Scientist: The target is ammonia monooxygenase from Bacteroidota, possibly just one domain: MTKFHEIKEGVFVFHCPGCNEIHIVDSRWTFNENVNTPTISPSLLVRYRHPKGHSNKNPAPLGYSGEYVEEVCHSFIKDGAIQFLPDCTHKMAGTTVDIPDFETLHPDWKDL

The starting nanobody, numbered sequentially along its chain, is: QVQLQESGGGLVQAGGSLRLSCAASGSTFNILLIGWYRQAPGKEREFVAGIFDNGTTIYADSVKGRFTISRDNDTVYLQMNSLKPEDTAVYYCAAYAAGSEGSPEFYAYWGQGTQVTVSS

Predicted structure:
Amino acid sequence: MTKFHEIKEGVFVFHCPGCNEIHIVDSRWTFNENVNTPTISPSLLVRYRHPKGHSNKNPAPLGYSGEYVEEVCHSFIKDGAIQFLPDCTHKMAGTTVDIPDFETLHPDWKDL
Amino acid sequence: QVQLQESGGGLVQAGGSLRLSCAASGSTFNILLIGWYRQAPGKEREFVAGIFDNGTTIYADSVKGRFTISRDNDTVYLQMNSLKPEDTAVYYCAAYAAGSEGSPEFYAYWGQGTQVTVSS
């Protein structure tokens, strides 16, 4: 069971259950070097930016310079669990859940 | 800040090919991973292919051997060959960047998507 998957020296990915996608951690974080029960410090802040109100049905024009929506995933990762802070913009804000096994969810990344 | 613009989508017959482009602009030097996701109607978004800053590529098993991701400076391409109706989806470019402020933050940037439709 591997929650953190190393993609290159000192750079790890994991599956965030709040965002349902990968997050990346690098040497800027202190890491307990345990990929099965990872602990990092400080908190992890991930900011998502995309054009406000645009989708495949109403795509933003080429060179869009208007307003962007910022979505936030802010967490502590301790002993293999992810604790989402209240400022997260997803439904798991303020909860703590176990980080899933990376290779089970992303088998196509195993050969990295 | 990074801006992503997808292009190259369209309608194609099964067995055909398309080439998608993702042009990145702005503070692109901090991008660690850039790639493609897709979302078909009624399905969850799924990873398709990615390319790291060191040139390493990753492919979803469903597209291996048919799709090729490549990069030329700030533009990433997805060559899609032997297309199947199951490849019909909106294809999104996404970029993961470390940020330029020196703080321990990560940024995920998304484009607006480009429609690919494969008719049988």

All structures and outcomes here come from computed predictions, not measurements.

Tell me plainly whether F52L with T56R helps or harms binding.

Colleague: It helps predicted binding greatly, so this mutant becomes the template. In CDR2, F52 lies against target I7, W109 and L112, while leucine keeps only I7. R56 settles against target L112, which threonine only grazed, and binder L32 gains contact with target K8. The pair may fit this hydrophobic patch better, but neither swap can take the credit alone.

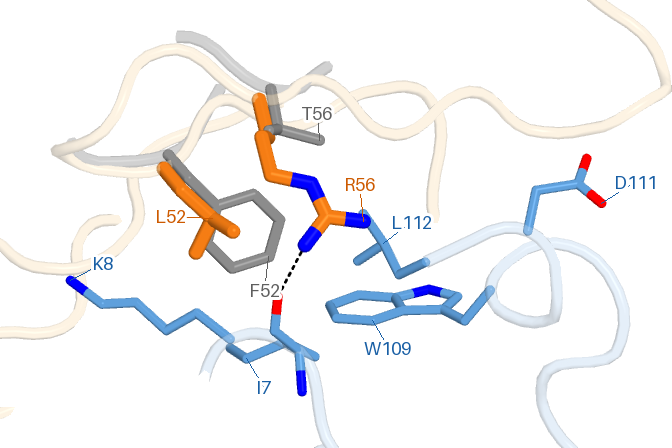
F52L and T56R near target I7, W109 and L112, with old side chains gray, new ones orange and target residues blue. These views use one predicted model apiece and draw its polar contacts as dashes; some don't hold up in repeat predictions, and the text doesn't count them.

Scientist: Does L33P with L52S bind more tightly or more loosely than the template?

Colleague: Far more loosely, by prediction. The template has CDR1's L33 against target W109 and L52 against target I7. The mutant has no reliable placement, so I can only infer that it loses hydrophobic contact or that proline distorts the backbone.

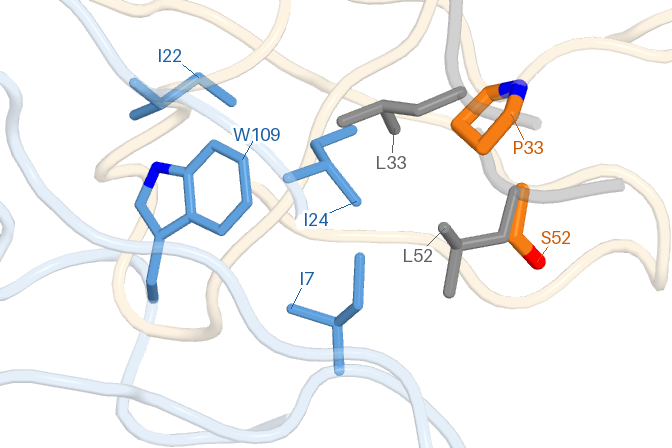
L33P and L52S overlaid on the template's pose, near target I7 and W109.

Scientist: Before I order R56Y with Y109H, does it hurt binding?

Colleague: Yes, predicted binding suffers badly. The swaps replace R56, which rests on target L112, and CDR3's Y109, which rests on target R49. Where this mutant sits is uncertain, so its contacts offer no explanation.

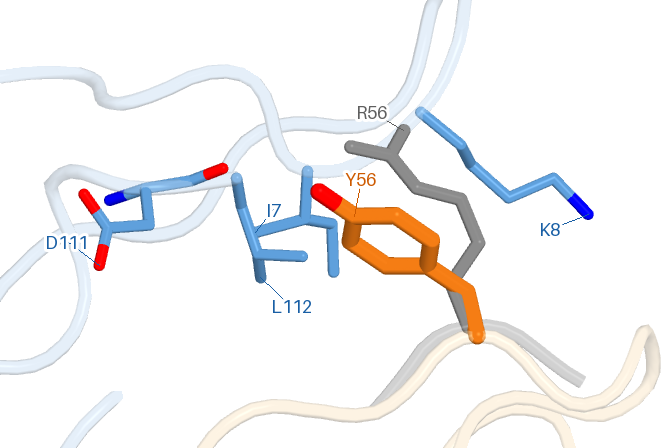
R56Y overlaid on the template's pose, near target I7, D111 and L112.

Scientist: What happens when the binder carries L33E and P104L?

Colleague: Binding is expected to deteriorate sharply, and no dependable complex emerges. Glutamate puts a charge where leucine met target W109, and CDR3 loses the rigid proline lying against target W29 and P42. Either could be costly.

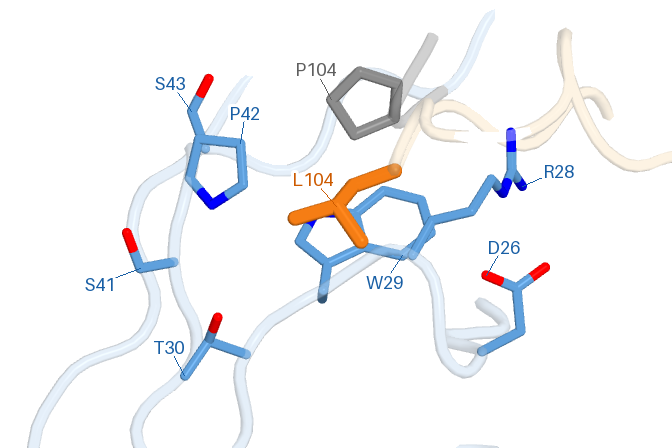
P104L overlaid on the template's pose, near target W29 and P42.

Scientist: Does G102W with Y109D help or harm?

Colleague: It harms predicted binding severely. In CDR3, G102 only brushes target R28, while Y109 leans on target R49. Aspartate might seem a natural partner for arginine, but the mutant finds no convincing position. Losing the aromatic ring or glycine's flexibility may be responsible.

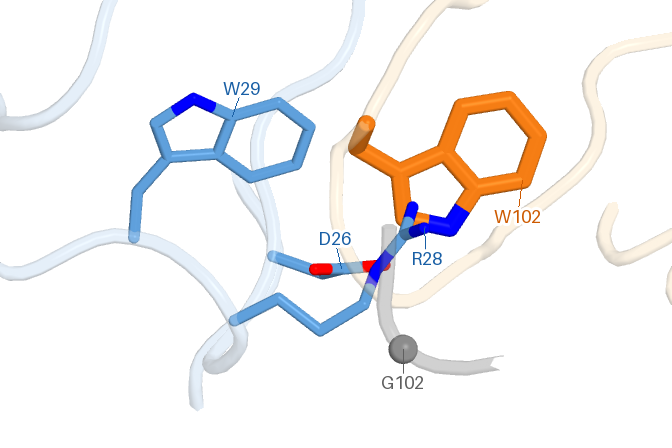
G102W overlaid on the template's pose, near target D26, R28 and W29.

Scientist: Is F106N tighter or looser than the template?

Colleague: Tighter in the prediction, and it becomes the template. In CDR3, F106 contacts target I24, D26 and W29. Asparagine instead hydrogen-bonds to target R28 and the backbone of I24, keeping the backbone pairing with target L45 and R47. A small polar group seems to suit this partly polar site, even though binder L32 loses target K8.

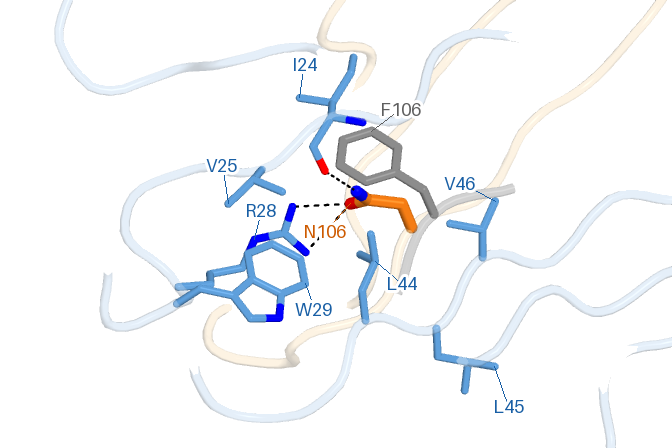
F106N among target I24, R28, W29 and L45.

Scientist: Before Y59W with G102D goes on the order sheet, does it hurt?

Colleague: Yes, modelled binding suffers. CDR2 position 59 only skims target D108 with either ring, and D102 loses glycine's faint touch on target R28. Such marginal contacts don't explain the drop.

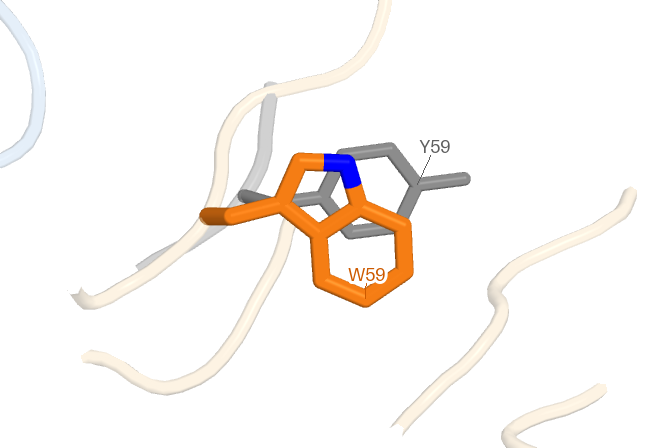
Y59W, with no target residue close enough to be drawn.

Scientist: What happens to binding with Y107V?

Colleague: It is predicted to weaken. Both side chains at this CDR3 position touch target R47, but valine presumably offers arginine less surface than a flat ring does. Elsewhere, binder R45 gains a salt bridge to target E21, while binder Y96 loses its hydrogen bond there and binder K64 loses its bridge to target D111.

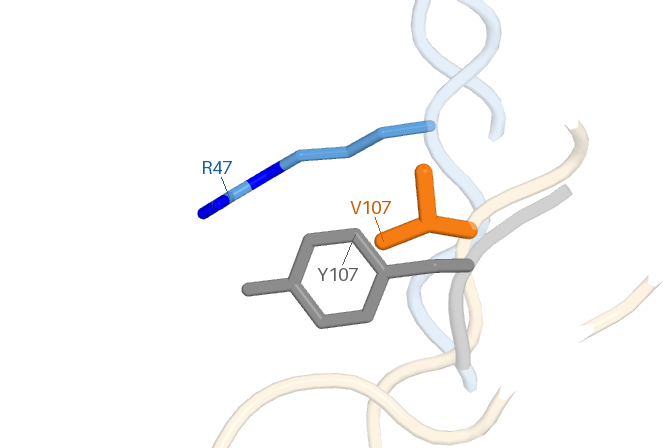
Y107V beside target R47.

Scientist: Plainly, does R56Y with S103W help or harm?

Colleague: It does great harm to computed binding. R56 now touches target L112 and hydrogen-bonds to the backbone of target I7, whereas tyrosine makes no lasting contact. In CDR3, W103 trades a backbone hydrogen bond to target R28 for contact with target P42, and binder P104 meets R28. The new packing apparently fails to repay those losses.

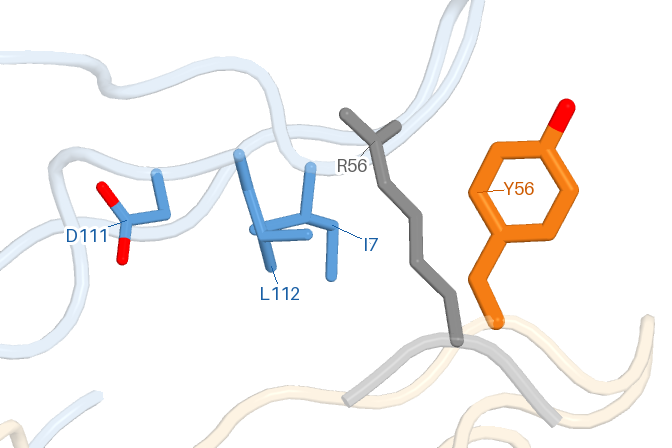
R56Y near target I7, D111 and L112.

Scientist: Does L52I with E105M bind more tightly or more loosely?

Colleague: More tightly, as modelled, and both swaps join the template. I52 keeps target I7 and adds L112. In CDR3, M105 replaces glutamate's salt bridge to target R47 with packing, retaining the contact with target L45 and the backbone hydrogen bond to target R28. Binder framework residues Q39, E44 and R45 also gain contacts with target P59, K57 and N56, respectively. Better nonpolar fit at either position could explain the improvement.

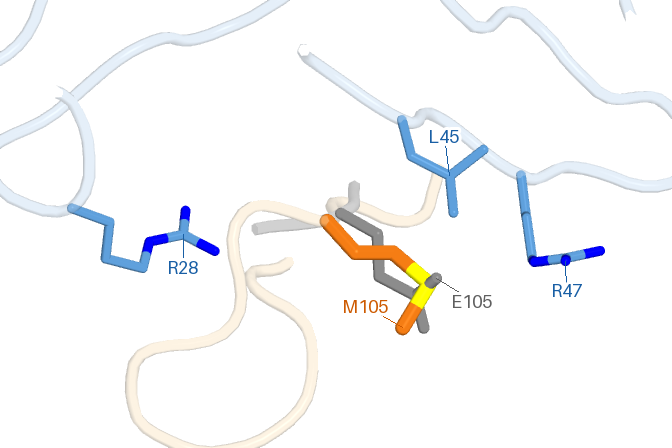
E105M beside target R28, L45 and R47.

Scientist: If I order I58V, will binding suffer?

Colleague: Yes, according to the prediction. Valine at this CDR2 position still reaches target W109 and L112, but binder I52 loses L112 and binder R45 no longer rests against target N56. Binder K64 also approaches the like charge of target K110. Isoleucine's extra carbon may keep this patch snug.

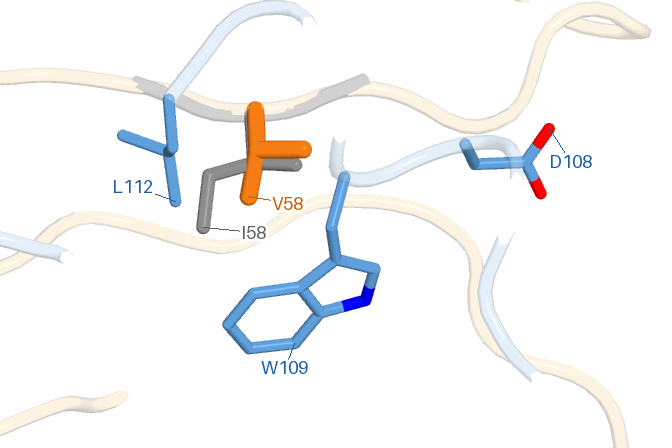
I58V near target D108, W109 and L112.

Scientist: What happens with G99W and M105I?

Colleague: Predicted binding falls steeply. CDR3 position 99 hardly reaches target R28 either way, and I105 keeps methionine's partners. Binder D61 loses its salt bridge to target K110, while binder R56 gains a hydrogen bond to the backbone of target D111. The contacts leave so large a drop unexplained.

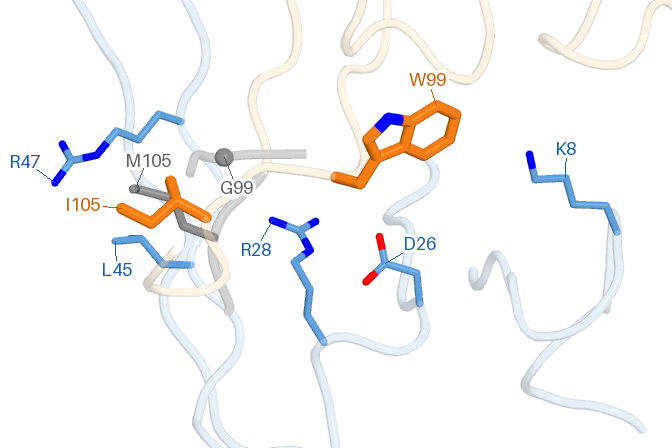
M105I and G99W near target R28, L45 and R47.

Scientist: Does Y59K with Y96F help or harm?

Colleague: Neither, really: predicted binding is about level, and the template stays. Position 59 still only grazes target D108. In CDR3, F96 keeps target I22 but loses tyrosine's contact with target I24 and hydrogen bond to target E21. Binder D61's salt bridge and binder R45's packing on target N56 also go. The hydroxyl looks dispensable, unless K59 compensates.

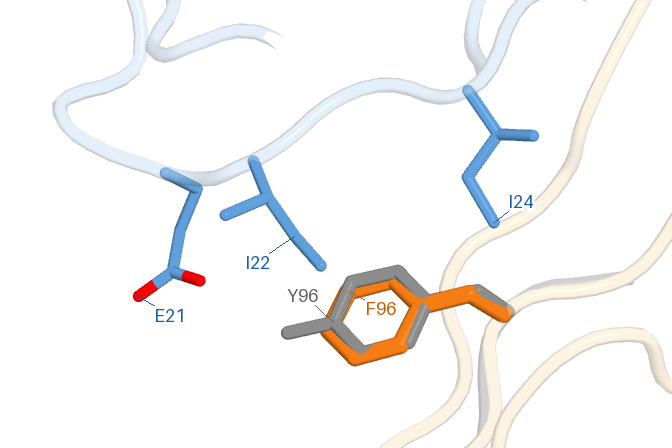
Y96F near target E21, I22 and I24.

Scientist: Is Y96L with A98K tighter or looser?

Colleague: Looser, by prediction. L96 touches target I22 and I24 but cannot hydrogen-bond to E21. K98, also in CDR3, lies against target R28, which alanine scarcely reached. Binder D61 and K64 lose their bridges to target K110 and D111. The missing ring or the adjacent positive charges may contribute.

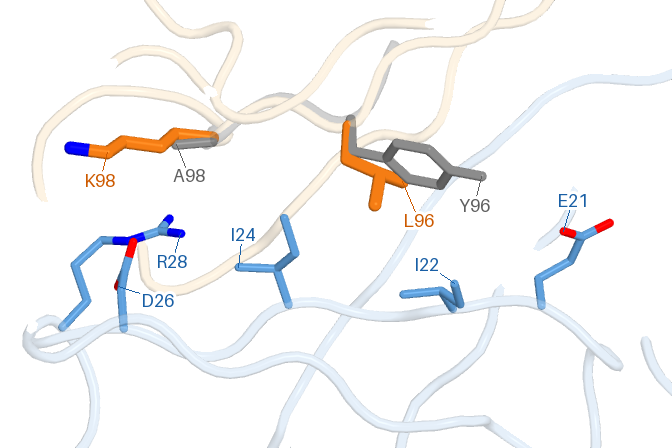
Y96L and A98K near target E21, I22, I24 and R28.

Scientist: Before I order L32D with Y96W, does it hurt?

Colleague: Yes, expected binding suffers greatly. CDR1's L32 rests on target I24, whereas aspartate sits near target D26 and probably repels it. W96 keeps target I22 and I24, hydrogen-bonding to the I22 backbone instead of E21. Binder F47 and N106 gain some packing, but binder D61 loses its salt bridge and M105 loses target R47.

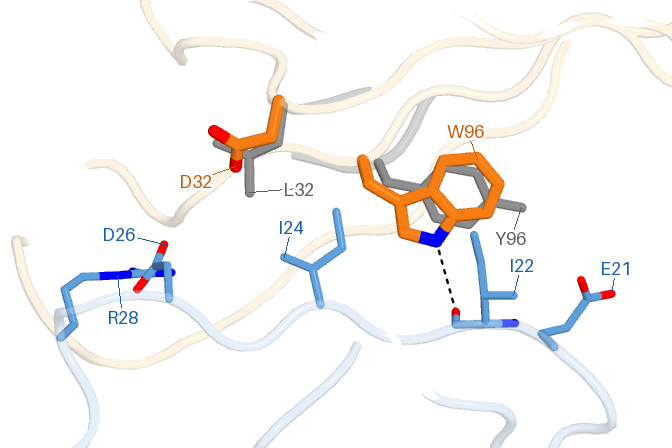
Y96W and L32D near target E21, I22, I24 and D26.

Scientist: What happens when the binder carries G102D and N106Q?

Colleague: Computed binding deteriorates markedly. Position 102 has no consistent partner either way. Q106 keeps the backbone pairing and the hydrogen bond to target I24, and presses against target I24 and V46, but loses the bond to target R28. Binder M105 also slips off target R47. Glutamine may be too long here, although losing G102 could also strain the loop.

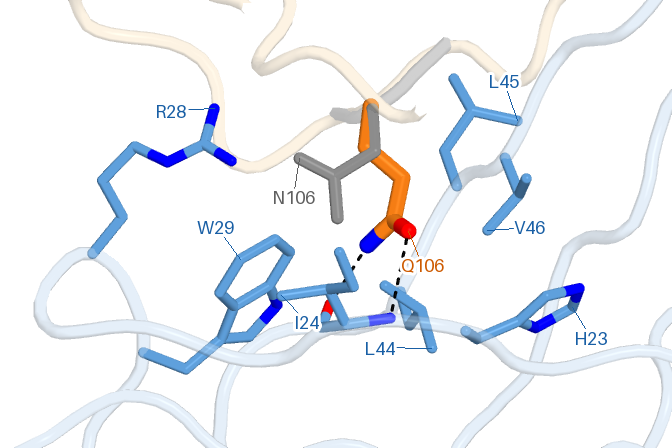
N106Q among target I24, R28, L45 and V46.

Scientist: Which design is best overall?

Colleague: The one carrying F52I, T56R, E105M and F106N, which is predicted to bind far better than the start: QVQLQESGGGLVQAGGSLRLSCAASGSTFNILLIGWYRQAPGKEREFVAGIIDNGRTIYADSVKGRFTISRDNDTVYLQMNSLKPEDTAVYYCAAYAAGSEGSPMNYAYWGQGTQVTVSS

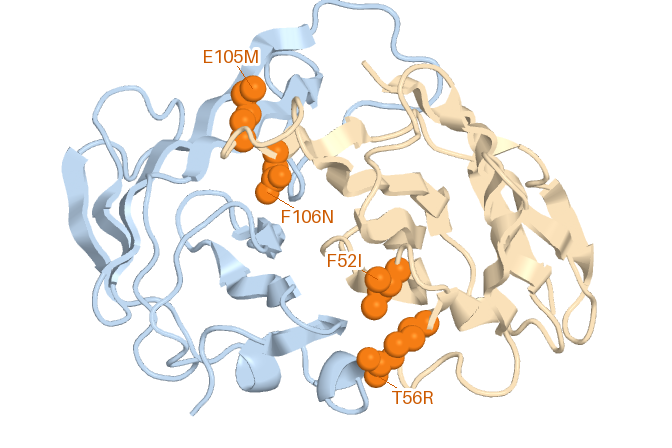
The whole final complex, with the target pale blue, the binder pale orange and side chains that differ from the start as orange spheres.

Scientist: So what does this target want from a binder?

Colleague: The predictions favor a CDR3 whose backbone at 106 and 108 pairs with the target strand carrying L45 and R47. Single swaps support small, polar asparagine over phenylalanine at 106, and tyrosine over valine at 107. Around these, the best design has P104 against target W29 and P42, M105 along target L45 and R47, and an aromatic ring at 96 over target I22.

They also favor nonpolar cover for target I7, I24, W109 and L112, supplied by binder L32, L33, F47, I52, I58 and the long side chain of R56. Salt bridges from binder D53, D61 and K64 to target K8, K110 and D111 border that patch.

They argue against shortening binder I58. Less certainly, since these swaps come in pairs, they disfavor acids at 32 or 33, proline at 33, serine at 52, tyrosine at 56, lysine at 98, isoleucine at 105 and glutamine at 106, as well as replacing G99, G102, S103, P104 or Y109 in the binder's CDR3.